# A nanobody at the active-site surface of thioredoxin

The target is a thioredoxin from an unclassified member of Candidatus Omnitrophota. Thioredoxins are small redox proteins that reduce disulfides through a pair of cysteines. The binder is a nanobody of 114 residues.

Target sequence: MSGSIIELNDAKFKSEVGASKIPVMVDFWASWCGPCKMMSPIVEEVAGEYSGKIKMAKLSVEDNPAMATQLGIMNIPTFVFFKNGEEVSRFSGAVSKKELVKHVEEIING

Starting design: QVQLVETGGGLVQPGGSLRLSCTASGFEFEQVDLTWYRQAPGKQRELVAVIQAYDGSTNYTDSVRGRFTISRDNTKNMVYLQMNSLKPEDTAVYYCNVLLNPSWGQGTQVTVSS

Folding the sequences together gives this model.
Amino acid sequence: MSGSIIELNDAKFKSEVGASKIPVMVDFWASWCGPCKMMSPIVEEVAGEYSGKIKMAKLSVEDNPAMATQLGIMNIPTFVFFKNGEEVSRFSGAVSKKELVKHVEEIING
Amino acid sequence: QVQLVETGGGLVQPGGSLRLSCTASGFEFEQVDLTWYRQAPGKQRELVAVIQAYDGSTNYTDSVRGRFTISRDNTKNMVYLQMNSLKPEDTAVYYCNVLLNPSWGQGTQVTVSS
């Protein structure tokens, strides 16, 4: 069963990310982005495997440009990790499931 | 700040070709996804092509796929749109942009007319 991915918009960003008691990963994407589509099933798998340990969310830069602009998103996909409402790391581009899990484990265990 | 200068437009007959050029100023040009849009009279601006920074992936709107090619030259801070097999419905002002920039350049007019 694929995990739950929270769809954000600019209005929801602070509540879903800022108030989260567990780490949050936000996937910045767009409909024209092939690599973003390749990553989607990988993110769903990891979300299911780490349910309760990290919150997975996504935000379309087409529909919600304000937060993406504020965070300096320059290319997609970009994955930004938050702890206690503050960004702690990011990476860009499509990666393997193993590489995504490595990032997630570093955030959860750090 | 981002500055966008589009060139290369003109009048061309159906079946002809044009190459559009665009300079986008910035220290991290190679880290930015780049786009071409167009706006025909009475229509909304529409995405034509994108080239992504991370891996060079491209995408195109269906009406130009196979005829237009987007490319980038990171050493010159240039993005290009090679337009082949032009049709009257390609007539529009063409604009380049970078990801998430709300400001647009002047654009370059492409007119395809027999």

Numbering runs sequentially along each chain and follows no antibody scheme. The site on the target combines loop residues (Trp32, Cys33, Val61, Ile73, Met74, Asn75, Ile76, Gly93 and Ala94) with helical ones (Gly34, Pro35, Pro65, Ala68 and Thr69). All structures and outcomes described here are computed predictions, not experimental measurements.

## 1. Aspartate 33 to glycine

This trial changes the binder's aspartate 33 to glycine, and the result is predicted to bind far more loosely than the starting design. Asp33, in CDR1, forms a backbone-to-backbone hydrogen bond with target Met74, rests against Asn75 and hydrogen-bonds to the Ile76 backbone. The glycine variant cannot be placed reliably on the target, perhaps because losing the side chain removes an anchor and loosens the loop.

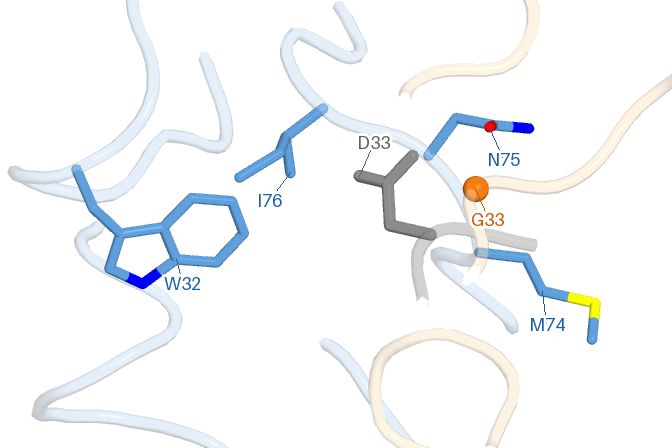
Aspartate 33 to glycine, with the old side chain in gray, the new residue in orange and target Trp32, Met74, Asn75 and Ile76 in blue. Throughout, dashed lines are the polar contacts of just the one model drawn; the text follows the consensus of the predictions, so the two can differ.

## 2. Aspartate 33 to phenylalanine

Relative to the starting design, changing aspartate 33 to phenylalanine makes a much poorer predicted binder. No dependable binding geometry emerges. A bulky nonpolar ring probably cannot replace a small carboxylate beside the target's backbone.

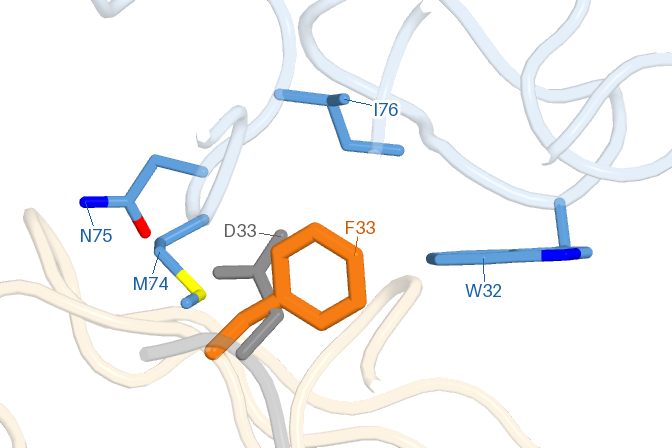
Aspartate 33 to phenylalanine, beside target Trp32, Met74, Asn75 and Ile76.

## 3. Valine 50 to glycine

Changing valine 50 to glycine greatly weakens the modelled interaction. Binder Val50, in CDR2, lies against target Trp32, as does the binder's framework residue Leu47. Glycine leaves the docking uncertain, suggesting that the indole ring needs this nonpolar support.

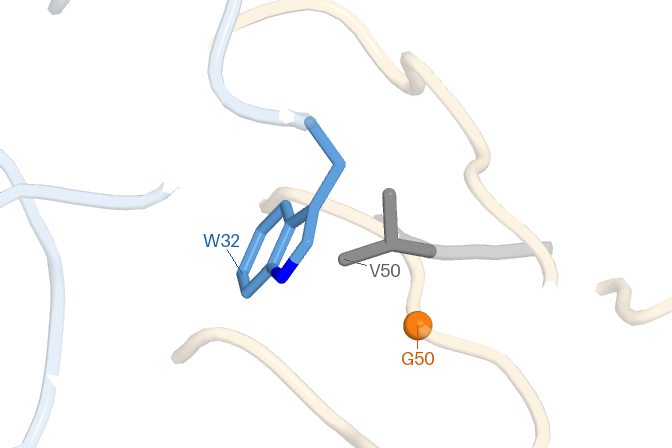
Valine 50 to glycine, beside target Trp32.

## 4. Leucine 99 to phenylalanine

For predicted binding, changing leucine 99 to phenylalanine is detrimental. Binder Leu99, in CDR3, touches target Trp32, Met74 and Asn75. Phenylalanine keeps these partners and also reaches Val61, Ile73 and Ile76, but binder Leu100 loses target Pro65 and Ile73. The ring seems to gain its contacts at its neighbor's expense.

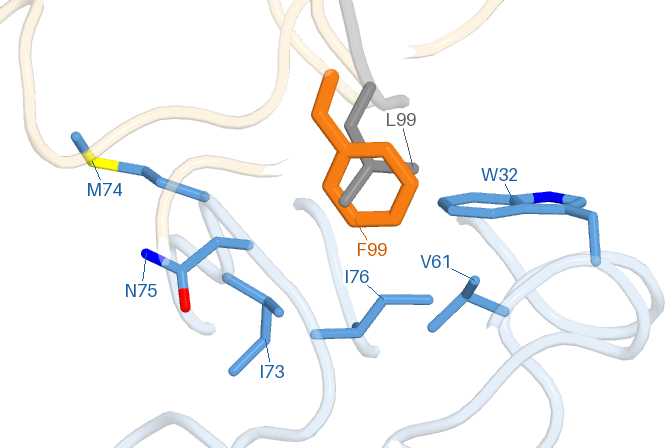
Leucine 99 to phenylalanine, among target Trp32, Val61 and Ile73 through Ile76.

## 5. Asparagine 59 to arginine

The binder with asparagine 59 changed to arginine is predicted to fall far short of the starting design. Either residue at this CDR2 position hydrogen-bonds to the backbone of target Trp32. Arginine adds packing there, and binder Leu100 gains a backbone hydrogen bond to target Thr69. However, the new positive charge sits near target Lys37, and binder Ser57 loses target Pro35. Charge repulsion plausibly outweighs the gains.

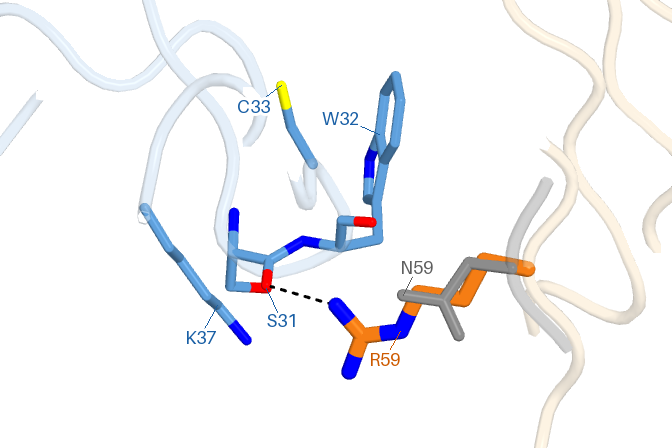
Asparagine 59 to arginine, near target Ser31, Trp32, Cys33 and Lys37.

## 6. Aspartate 33 to methionine

Against the starting design, aspartate 33 to methionine gives far weaker computed binding. The model finds no convincing arrangement for the complex. Methionine is flexible, so the likely problem is its inability to reproduce aspartate's polar contact with the target's Ile76 backbone.

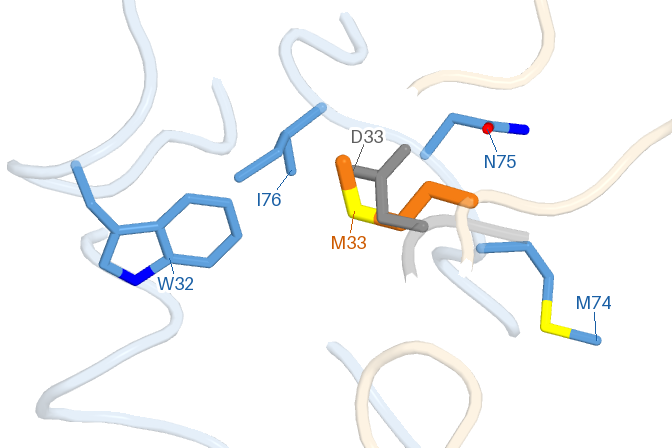
Aspartate 33 to methionine, beside target Trp32, Met74, Asn75 and Ile76.

## 7. Leucine 99 to glutamine

Here the substitution is leucine 99 to glutamine, and the variant is expected to bind much more loosely than the starting design. Its position on the target is unresolved. Glutamine is close to leucine in size, which suggests that its polar amide is ill suited to the space between target Trp32 and Met74.

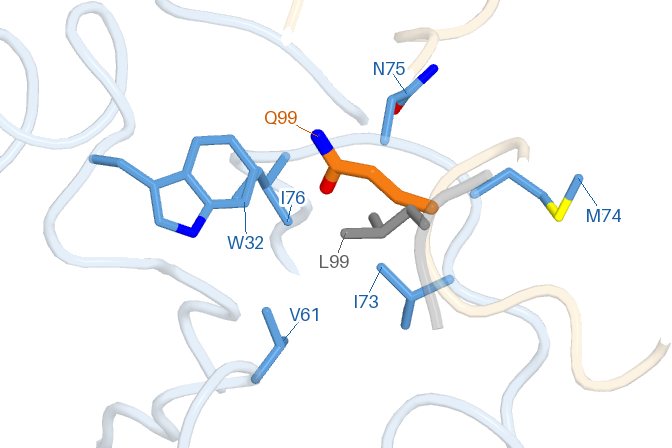
Leucine 99 to glutamine, among target Trp32, Val61 and Ile73 through Ile76.

## 8. Valine 32 to serine

Relative to the starting design, changing the binder's valine 32 to serine makes a better predicted binder. In CDR1, valine leans on target Met74, whereas serine only grazes it, and binder Glu28 now meets that methionine. The smaller, polar residue may let the loop settle differently around Met74. This variant becomes the best design so far.

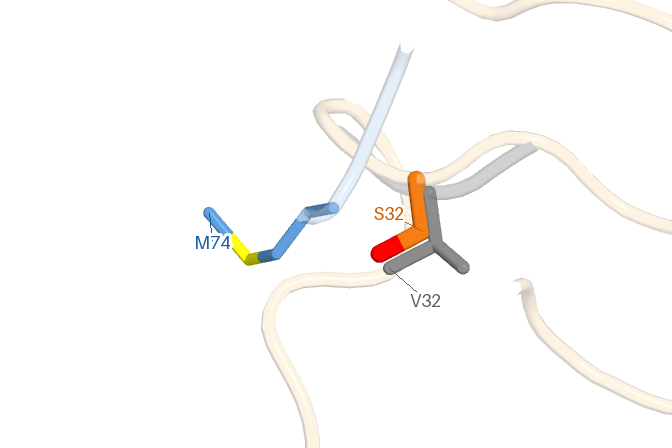
Valine 32 to serine, beside target Met74.

## 9. Glutamine 52 to tyrosine

Changing glutamine 52 to tyrosine sharply weakens the predicted interaction. Binder Gln52, in CDR2, contacts target Trp32 and hydrogen-bonds to the Ile76 backbone. Tyrosine touches target Trp32 and Pro35 and bonds to the Gly34 backbone instead. Although binder Leu99 gains target Ile73, binder Ser57 loses target Pro35 and binder Asn59 loses its bond to target Trp32. The ring appears to disrupt a polar network that glutamine fits.

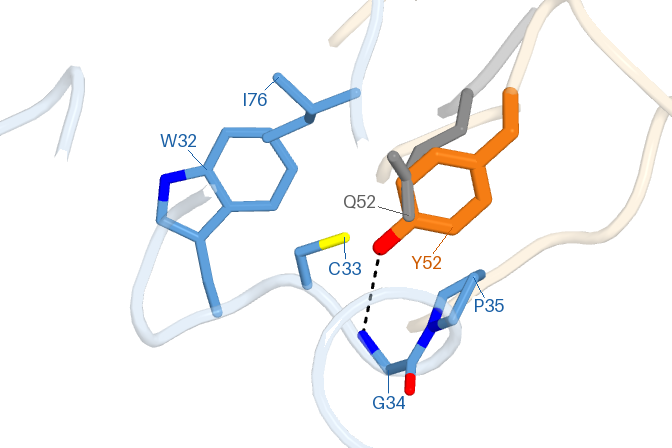
Glutamine 52 to tyrosine, near target Trp32 through Pro35 and Ile76.

## 10. Alanine 53 to valine

As far as modelled binding goes, alanine 53 to valine is beneficial. At this CDR2 position, alanine scarcely reaches target Asn75, while valine sits against it. Binder Tyr54 also gains contact with target Pro35. The larger side chain probably fills a small gap, and it is carried forward with binder Ser32.

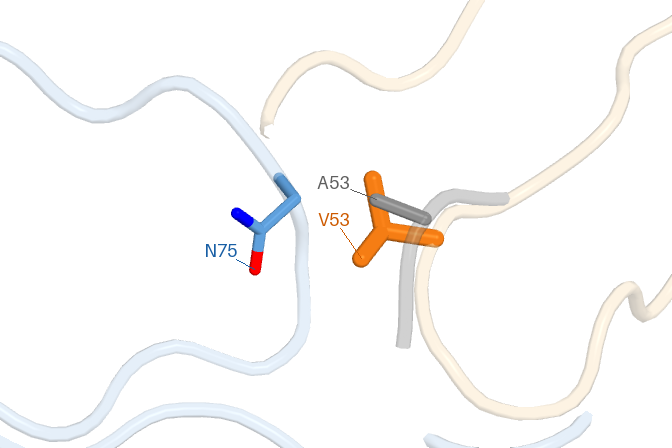
Alanine 53 to valine, beside target Asn75.

## 11. Valine 50 to phenylalanine

The binder with valine 50 changed to phenylalanine is predicted to underperform the best design so far by a wide margin. Phenylalanine still meets target Trp32, but binder Gln52 shifts from that tryptophan to target Pro35. Binder Val53 and Ser57 lose target Asn75 and Pro35, respectively, although binder Phe27 gains target Met74. The added bulk likely pushes CDR2 out of place.

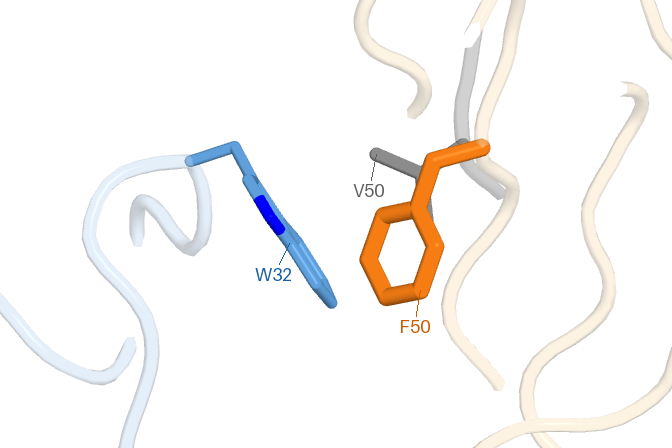
Valine 50 to phenylalanine, beside target Trp32.

## 12. Aspartate 33 to asparagine

Compared with the best design so far, aspartate 33 to asparagine gives much weaker predicted binding. No trustworthy bound structure results. Asparagine preserves aspartate's shape but is neutral, pointing to the carboxylate itself as the feature needed near target Ile76.

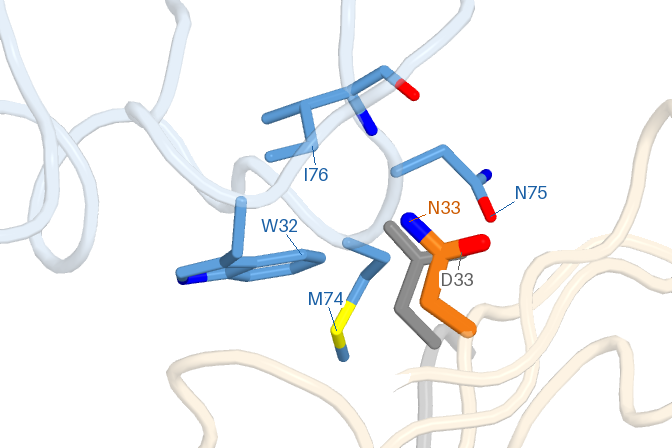
Aspartate 33 to asparagine, beside target Trp32, Met74, Asn75 and Ile76.

## 13. Glutamine 52 to valine

This trial changes glutamine 52 to valine, and computed binding is far looser than for the best design so far. Valine retains target Trp32 but gives up Cys33 and the hydrogen bond to Ile76. Binder Ser57 loses target Pro35, while binder Tyr54 gains a hydrogen bond to the target's Ala94 backbone. Both replacements for glutamine forfeit the Ile76 bond, which suggests that it matters.

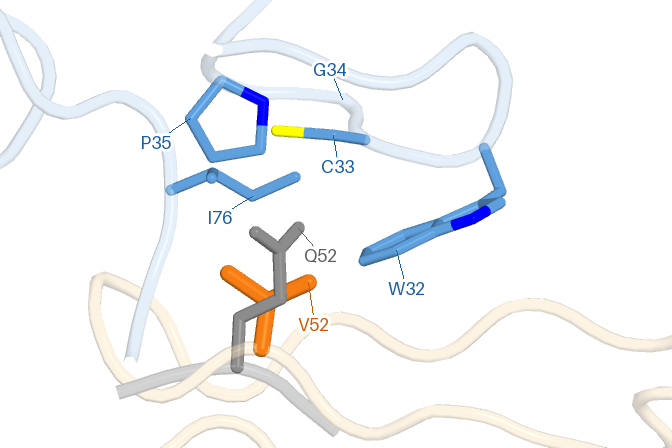
Glutamine 52 to valine, near target Trp32 through Pro35 and Ile76.

## 14. Serine 57 to valine

Relative to the best design so far, serine 57 to valine makes a better binder in the prediction. Both side chains touch target Pro35 from CDR2, so the contacts alone do not explain the gain. Valine's hydrocarbon surface may suit the proline ring better than a hydroxyl does. The substitution is kept.

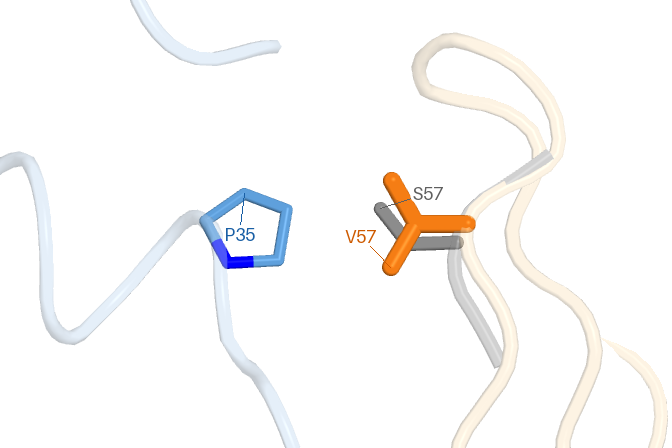
Serine 57 to valine, beside target Pro35.

## 15. Tyrosine 54 to glycine

Changing tyrosine 54 to glycine severely weakens the computed interaction. Binder Tyr54, in CDR2, covers target Pro35, Gly93 and Ala94, whereas glycine makes no lasting contact. Binder Glu28 and Gln31 also lose their packing against target Met74. New contacts from binder Asn59, Leu99 and Leu100 apparently cannot replace the broad aromatic surface.

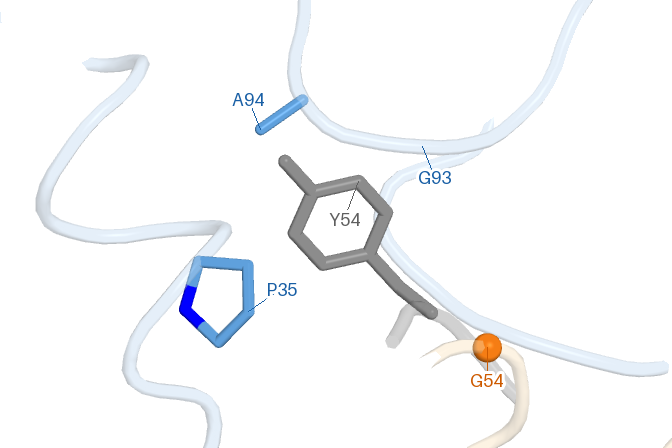
Tyrosine 54 to glycine, near target Pro35, Gly93 and Ala94.

## 16. Aspartate 33 to glutamate

For predicted affinity, aspartate 33 to glutamate is detrimental. Glutamate keeps the same contacts with target Met74, Asn75 and Ile76, so these do not account for the loss, though its extra methylene may strain the fit. The penalty is milder than for the uncharged replacements, consistent with a need for negative charge.

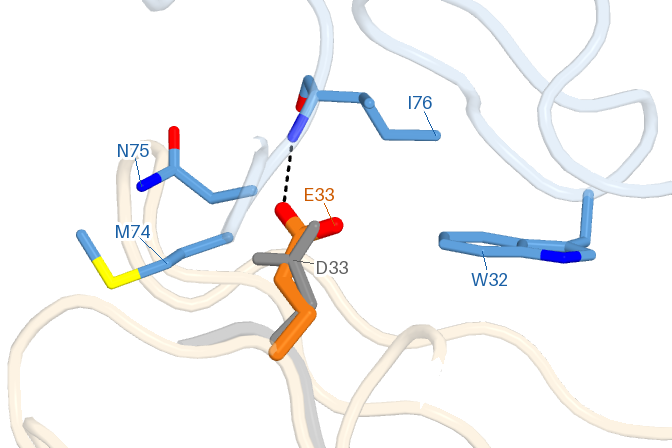
Aspartate 33 to glutamate, beside target Trp32, Met74, Asn75 and Ile76.

## 17. Leucine 99 to glutamine

The binder with leucine 99 changed to glutamine, now alongside Ser32, Val53 and Val57, is predicted to fall far below the best design so far. As in trial 7, it cannot be docked with confidence. Gains elsewhere seem unable to offset the loss of leucine against target Trp32, Met74 and Asn75.

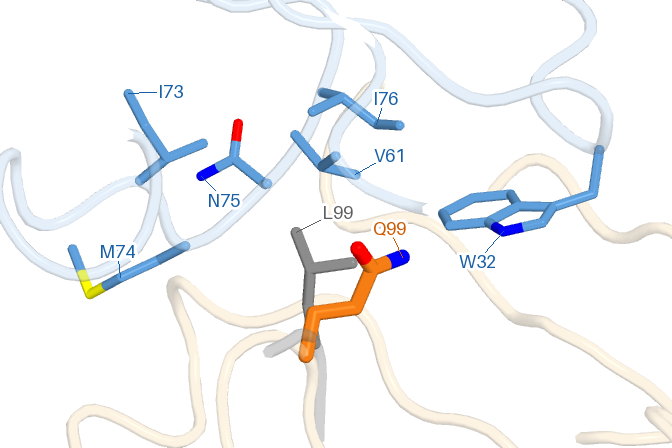
Leucine 99 to glutamine, laid onto the earlier design's pose, among target Trp32, Val61 and Ile73 through Ile76.

## 18. Valine 53 to asparagine

Against the best design so far, valine 53 to asparagine gives weaker modelled binding. Like the original alanine, asparagine only brushes target Asn75. Binder Phe27 and Val98 replace Glu28 and Gln31 against target Met74, and binder Leu99 gains target Ile76. The comparison suggests that compact nonpolar packing at position 53 is worth more than these rearrangements.

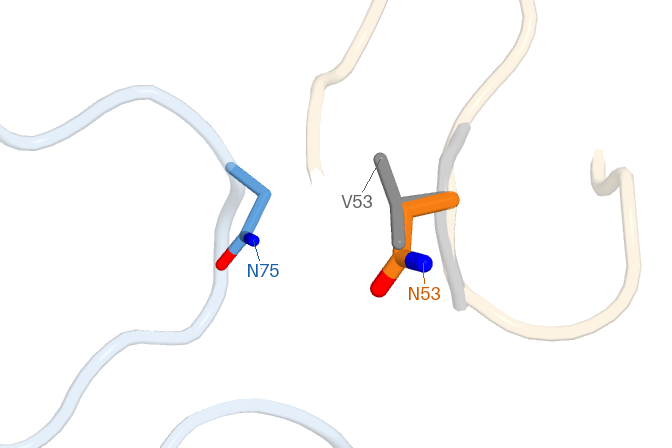
Valine 53 to asparagine, beside target Asn75.

## What this target wants from a binder

The best design overall carries valine 32 to serine, alanine 53 to valine and serine 57 to valine. It is predicted to bind far better than the starting design, and its interface is modelled with confidence.

Final design: QVQLVETGGGLVQPGGSLRLSCTASGFEFEQSDLTWYRQAPGKQRELVAVIQVYDGVTNYTDSVRGRFTISRDNTKNMVYLQMNSLKPEDTAVYYCNVLLNPSWGQGTQVTVSS

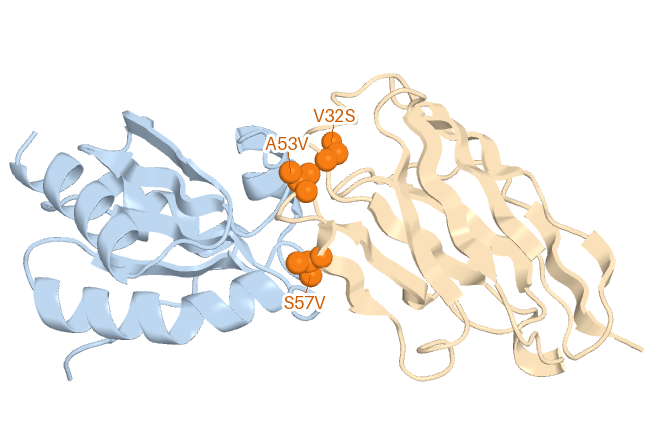
The final complex, with the target in pale blue, the binder in pale orange and the side chains that differ from the start as orange spheres.

The predictions favor a binder that hydrogen-bonds to the target's backbone and surrounds target Trp32 with closely fitted nonpolar side chains. Binder Asp33 and Gln52 supply the polar anchors, a short carboxylate and a longer amide that both reach target Ile76. Binder Val50 and Leu99 supply aliphatic packing against the tryptophan, and binder Tyr54 lays an aromatic ring across target Pro35, Gly93 and Ala94.

Around this core, the predictions favor modest changes to the binder: serine at 32, and valines at 53 and 57 facing target Asn75 and Pro35. They disfavor removing the charge or lengthening the side chain at 33, shortening residue 52, and placing glycine at 50 or 54. Aromatic rings at 50, 52 or 99, amides at 53 or 99, and a positive charge at 59 near target Lys37 are likewise predicted to weaken binding, even where they add contacts.